# Designing a minibinder against (S)-1-phenylethanol dehydrogenase

The target is bacterial (S)-1-phenylethanol dehydrogenase.

Target sequence: MSKRLEDRVAIVTGAGHGIGKAYARELALNGAKVVIAELDERAALKVAEDLAADGHETLGLKVDVSSAADLDTMATQTIERFGRIDILVNNAAIFSTVPMSRAGFDTIEEDEWDAMMRVNVKGPWLASRAVIPHMRARNYGKIINISSGTALKGAPTRIHYVTSKAGILGFTKTLAKEVGDANICVNCVAPGNTLAEENPDDSVVAMREKAKGARALKRVQTPEDLTGAIVFFASSESDFITGQTLVVDGGSHMH

Starting binder: GKEEFLAMEKYYLDFKSEFKSKFDRVMKNPNSSQEEIEDAEMSAQDLVSMKGFYLSAKEEYEENQ

Predicted structure:
């Protein structure tokens, strides 16, 4: 099979752990050169080294997505190393810097609320702002934002998280309109609950098995269930799709 | 620093204990609502994320001692 992303350069934020690592790997398997942009520097370098050992071209960078300076540096170092930026996956979320509380709407601390918005909403904006000039210069780009199925359904005790992920839906639509003249597509994936840990505790596995009945597709969701959508939105196959959100959750939510 | 790491460790271990309690309640009750089951599934996903972050931070802290 031909490589769908051959000669493309992709940046994945939050790619040192979990599902973001799977996105980076799948993009690389499809021919992209991949930048691992991650707050956890040790993890960023480890993921980049493991992919390089498999024959892929990678760059690991410490990046705090709430820092405009870090994101500007990310873009310039990507250009220095690979000469272009074609794909941005805005995957980084709060769990890389501040644990999310599980609290009623009236007991969440203001600092936690602000941190949630800073990482989950401002982060994608700053990352996009850093890379779009380079995409405009080449009249091509693919920006893929990560929301959540909870943005469509709601989830008690997570009002700040759900608000932030719902905000990404509007951000995707508006940015798509603003940059479409430069042949830049902006789309969103809204994942369902995904078993991302390689060696999960037995209790985590048991809970996932109990919960799968809510899906039309009666199985536990894995990162491999999501990576196809990421590659599709990153590829030329989606060149006339922009401003859209695709729910990938086995039919748990339908909109 | 040390105080920041120890606060994170306490937070992770407290959340893990809270999840265990929630897990036990849902798994032992054959009449759990779908909403309760989904909330527990989301908590399990959160715990996986926190574990990854915690273990990476712990390794970094121990190497800097």

Every structure and outcome here reflects a prediction model's view of the interface, not a laboratory measurement.

## 1. Position 37

What happens if we change the binder's Ile37 to Asn? The ranking holds about level, and the start remains the running best. Both side chains rest against target Lys210 and Ala211, so this contact apparently needs no hydrophobic residue.

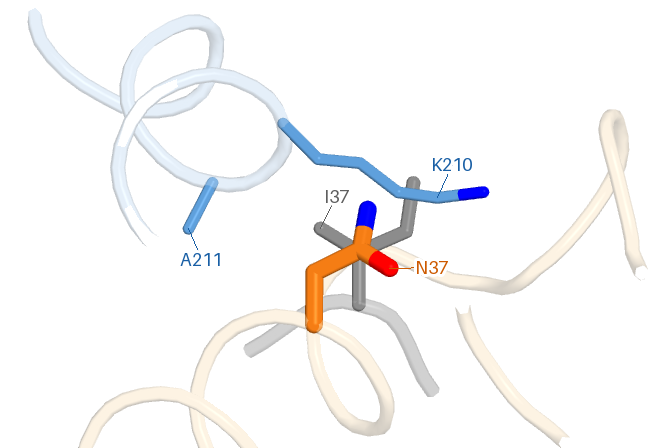
Ile37 to Asn beside target Lys210 and Ala211, with the old side chain gray, the new orange and target residues blue. Throughout, dashed lines are the polar contacts of just the one model drawn; the text counts only contacts that most of the models share.

## 2. Position 53

Does adding a hydroxyl, Phe53 to Tyr, matter? It brings a large predicted gain and a new running best. Phe lay against target Ser96 and Thr97; Tyr keeps Ser96, reaches His17 and Asp40, and hydrogen-bonds to the target's Glu38. A polar-tipped ring probably suits this acidic patch.

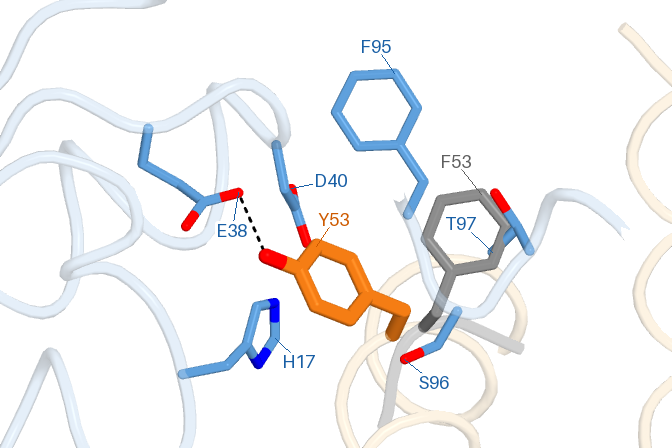
Phe53 to Tyr among target His17, Glu38, Asp40 and Ser96.

## 3. Position 43

How about Ser43 to Ile? Predicted affinity hardly moves, so Ser stays. Ser grazed target Arg158 and Ile leans on Arg102, but neighboring contacts with target Arg215 and Met207 disappear, perhaps offsetting the added packing.

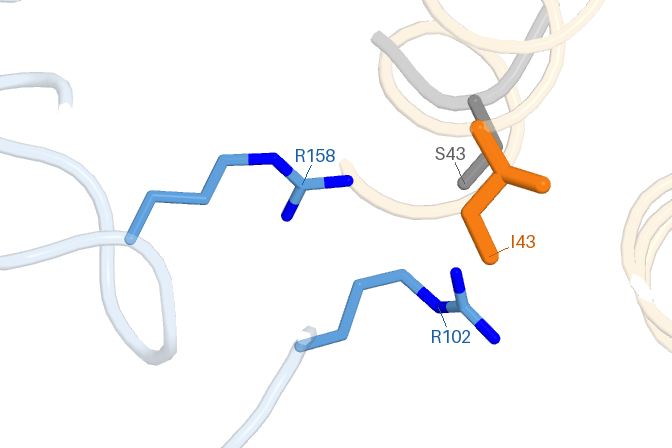
Ser43 to Ile near target Arg102 and Arg158.

## 4. Position 63

What does Glu63 to Leu do, near the binder's end? The mutant ranks about the same and is set aside. A salt bridge to target Arg42 dwindles to a glancing touch, suggesting that this charge pair contributes little.

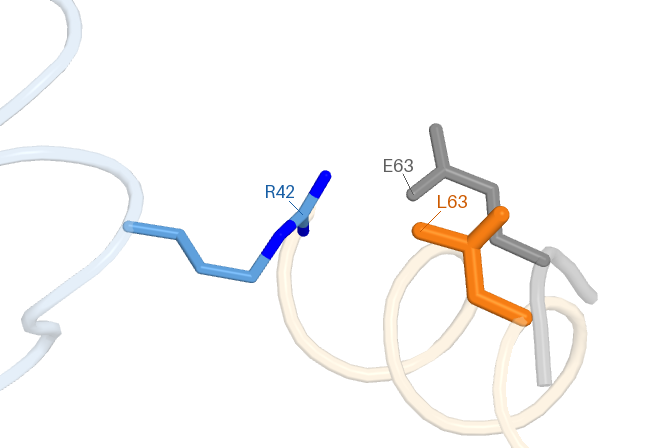
Glu63 to Leu beside target Arg42.

## 5. Position 11

On the first helix, what follows from Tyr11 to Asn? There is no clear predicted change, and Tyr is kept. Asn still meets target Pro99 but gives up the hydrogen bond to the Met100 backbone, which therefore seems dispensable.

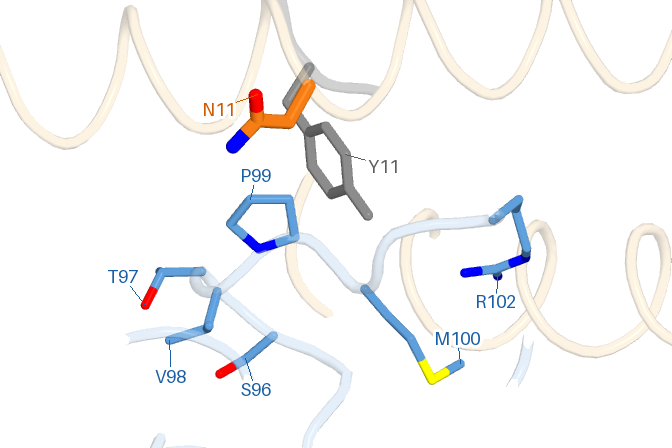
Tyr11 to Asn near target Pro99 and Met100.

## 6. Position 37 again

Would Ile37 to Met shift the ranking? It stays about even, so Ile remains. Met touches the same target residues, Lys210 and Ala211. With branched, polar and flexible side chains faring alike, this position looks permissive.

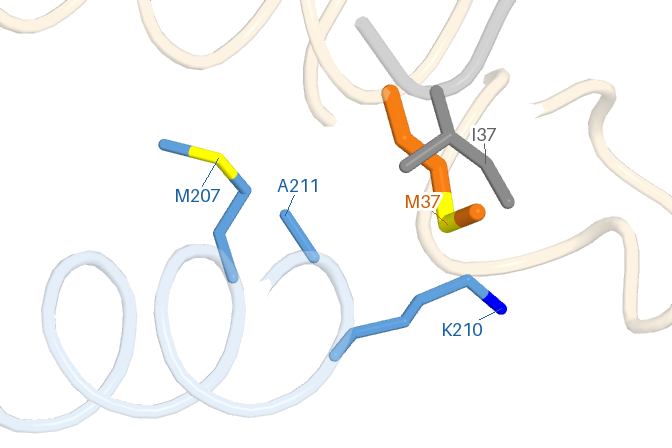
Ile37 to Met near target Met207, Lys210 and Ala211.

## 7. Position 34

And Gln34 to Met? Predicted binding is essentially unchanged, and Gln stays. Met settles against target Ala214, which Gln only brushed, but binder Phe19 loses contact with target Ser203 and Val204, possibly an even trade.

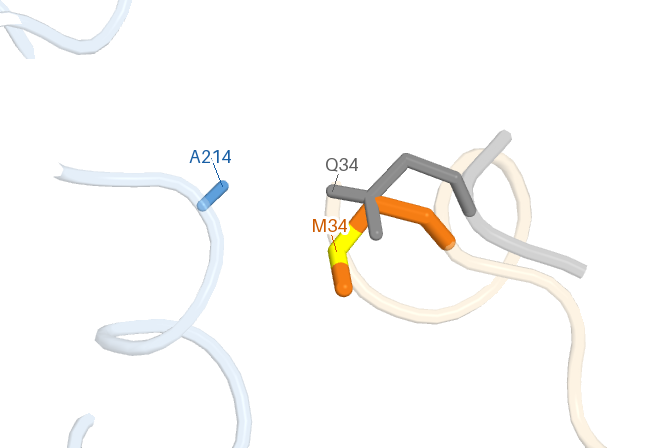
Gln34 to Met beside target Ala214.

## 8. Position 41

What would you expect from removing a charge with Glu41 to Met? The result is a near tie, and Glu is retained. Salt bridges to target Arg208 and Arg215 vanish, yet Met still fits against Asn193 and Ala211, with a backbone hydrogen bond to Asn193. New bonds from binder Asp39 and Ser43 to target Arg158 may compensate.

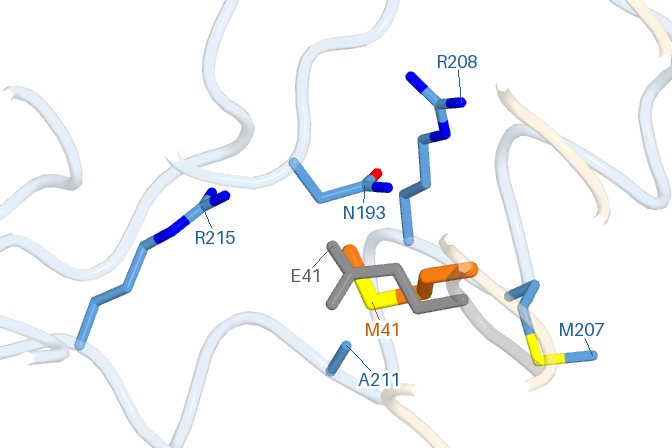
Glu41 to Met among target Asn193, Arg208, Ala211 and Arg215.

## 9. Positions 8, 50, 51 and 59

How do Met8 to His, Met50 to Thr, Lys51 to Asn and Glu59 to Trp fare together? They are predicted to weaken binding, and none is kept. Position 8 leaves target Thr97, and position 50 loses its faint contacts. Asn51 replaces salt bridges to target Glu197 and Asp201 with a hydrogen bond to Glu197, while Trp59 touches target Arg42 without pairing charges. Lost electrostatic attraction is a plausible cause, though no substitution is isolated.

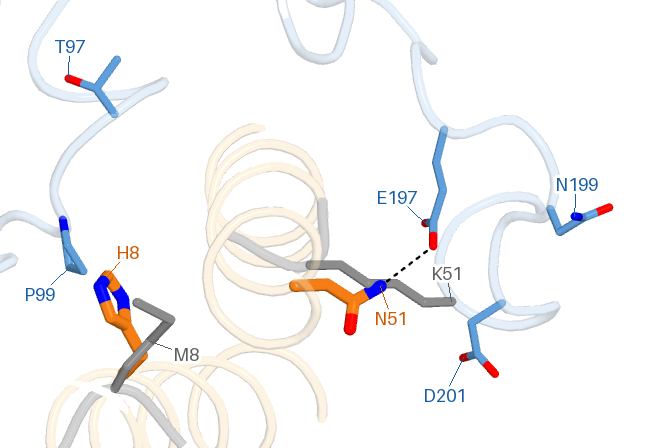
Lys51 to Asn and Met8 to His, with target Thr97, Glu197 and Asp201.

## 10. Position 23

Where does Phe23 to Leu land? It ranks higher and becomes the running best. Leu keeps target Ser203 and Met207 and exchanges Ala206 for Val204. The smaller side chain may let this target helix sit more comfortably, since binder Met27 and Gln34 also gain contacts along it.

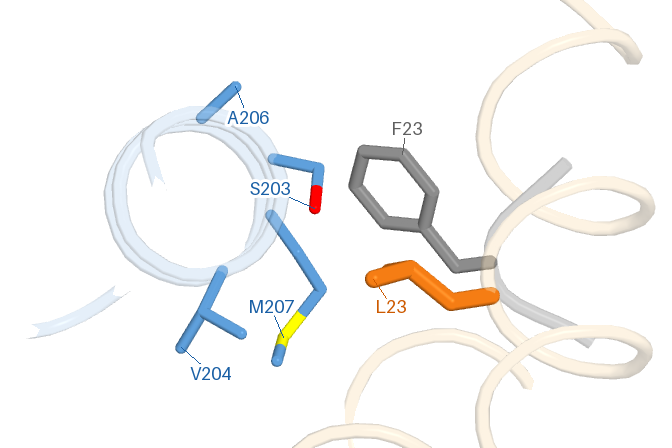
Phe23 to Leu against target Ser203, Val204, Ala206 and Met207.

## 11. Position 49

What if Ser49 to Asp adds a charge? Neither a predicted gain nor a loss emerges, so Ser stays. Asp presses on target Phe95, which Ser only skimmed, but a carboxylate is probably an indifferent partner for that ring.

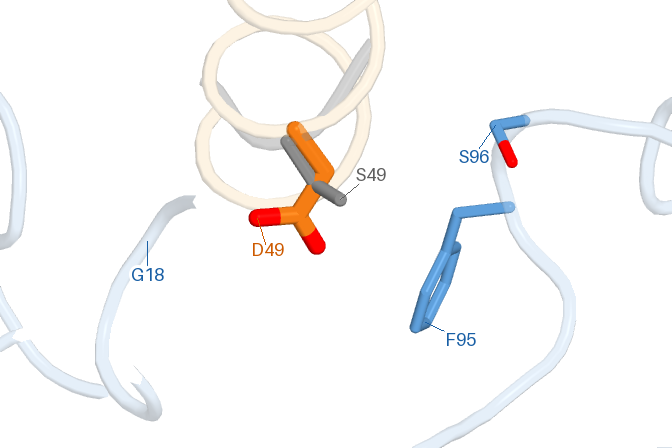
Ser49 to Asp near target Phe95 and Ser96.

## 12. Positions 20, 23, 41 and 47

What comes of combining Lys20 to Leu, Leu23 to Phe, Glu41 to Asp and Leu47 to Tyr? Predicted affinity is higher, and all four pass into the running best.

Where Leu47 had no stable partner, Tyr hydrogen-bonds to target Asp201 and lies against Val204. The shorter Asp41 keeps its bonds to target Asn193 and Arg208 but loses Arg215. Leu20 scarcely reaches target Ser203, and Phe23 resumes its earlier contacts. Tyr47 offers a tempting explanation, especially as Phe23 ranked below Leu when compared alone, but the credit cannot be divided.

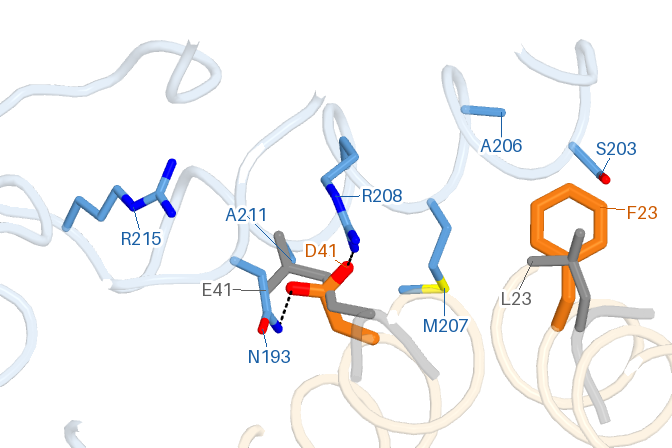
Glu41 to Asp and Leu23 to Phe, with target Asn193, Ser203, Met207 and Arg208.

## 13. Position 42

Does an aromatic ring, Met42 to Phe, make a difference? The two rank about equally, and Met remains. Each nestles against target Thr150, Ala155 and Arg158, so either hydrophobic shape appears to serve.

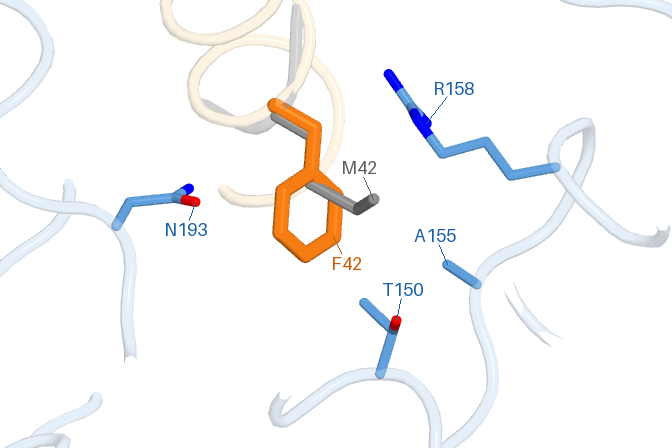
Met42 to Phe among target Thr150, Ala155 and Arg158.

## 14. Positions 15, 37, 41 and 51

How would you rank a mutant with Phe15 to Ile, Ile37 to Thr, Asp41 to Met and Lys51 to Gln? It is far inferior by the score and is dropped. Ile15 keeps target Arg102 but loses Phe95, while Thr37 preserves the old contacts. Met41 forfeits the salt bridge to target Arg208, and Gln51 those to Glu197 and Asp201. Because Met41 and changes at 37 were tolerated earlier, suspicion falls on 15 and 51, although the surrounding sequence now differs.

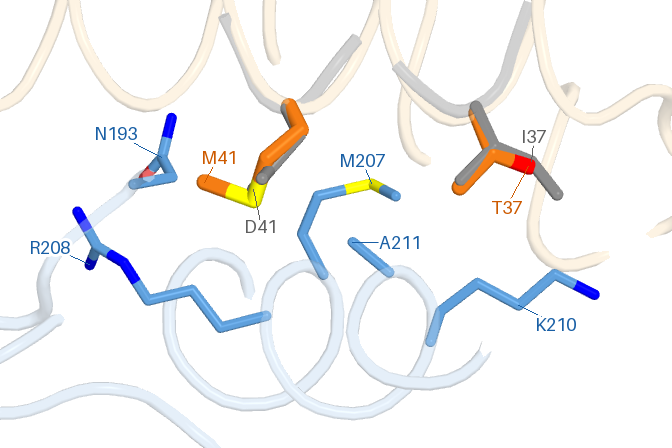
Asp41 to Met and Ile37 to Thr, with target Asn193, Arg208, Lys210 and Ala211.

## 15. Positions 35, 46, 51 and 53

What about Glu35 to Leu, Asp46 to Met, Lys51 to Arg and Tyr53 to His? The predicted loss is large, and the running best stands. Met46 abandons target Phe95 and the salt bridges to Arg102 and Arg158, touching Met100 instead. His53 retains only target His17, losing the hydrogen bond to Glu38. These losses probably outweigh Leu35's closer contact with target Pro156 and Arg51's bonds to target Asp201 and the Asn199 backbone, though the individual effects are unknown.

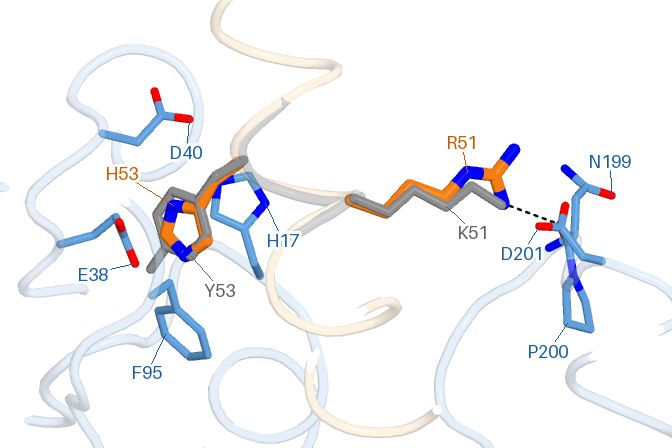
Tyr53 to His and Lys51 to Arg, with target His17, Glu38, Asn199 and Asp201.

## What does this target want?

The best design overall is mutant 12, which ranks far above the start and has a confidently predicted interface. It carries Lys20 to Leu, Glu41 to Asp, Leu47 to Tyr and Phe53 to Tyr.

Final binder: GKEEFLAMEKYYLDFKSEFLSKFDRVMKNPNSSQEEIEDADMSAQDYVSMKGYYLSAKEEYEENQ

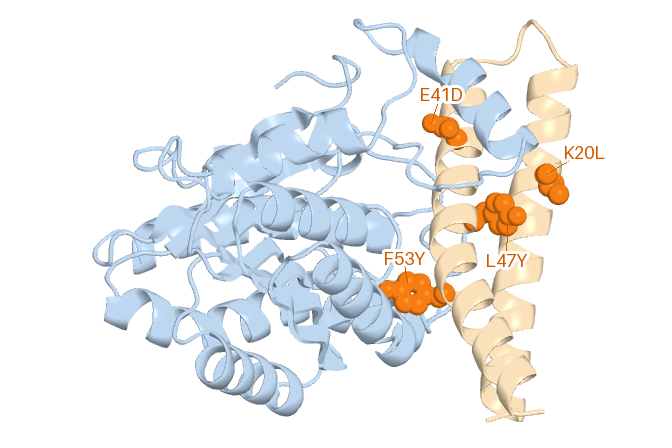
The final complex, with the target pale blue, the binder pale orange and side chains that differ from the start as orange spheres.

The predictions most clearly favor Tyr at binder position 53, hydrogen-bonded to target Glu38. Along the same helix, combined mutants suggest keeping complementary charges: Asp46 facing target Arg102 and Arg158, and Lys51 facing target Glu197 and Asp201. Tyr47 beside target Asp201 has similarly indirect support.

The favored designs also place hydrophobic side chains at 15, against target Phe95; at 42, against Thr150 and Ala155; and at 23, against Met207, where Leu outranks Phe in isolation. Position 37 is tolerant, and 41 keeps its contact with target Asn193 whether acidic or Met.

What the predictions disfavor is stripping several salt bridges and aromatic contacts at once. Every lower-ranked mutant also replaces Lys51, though never alone. Simply adding hydrophobicity at 34, 43 or 63 brings no predicted gain.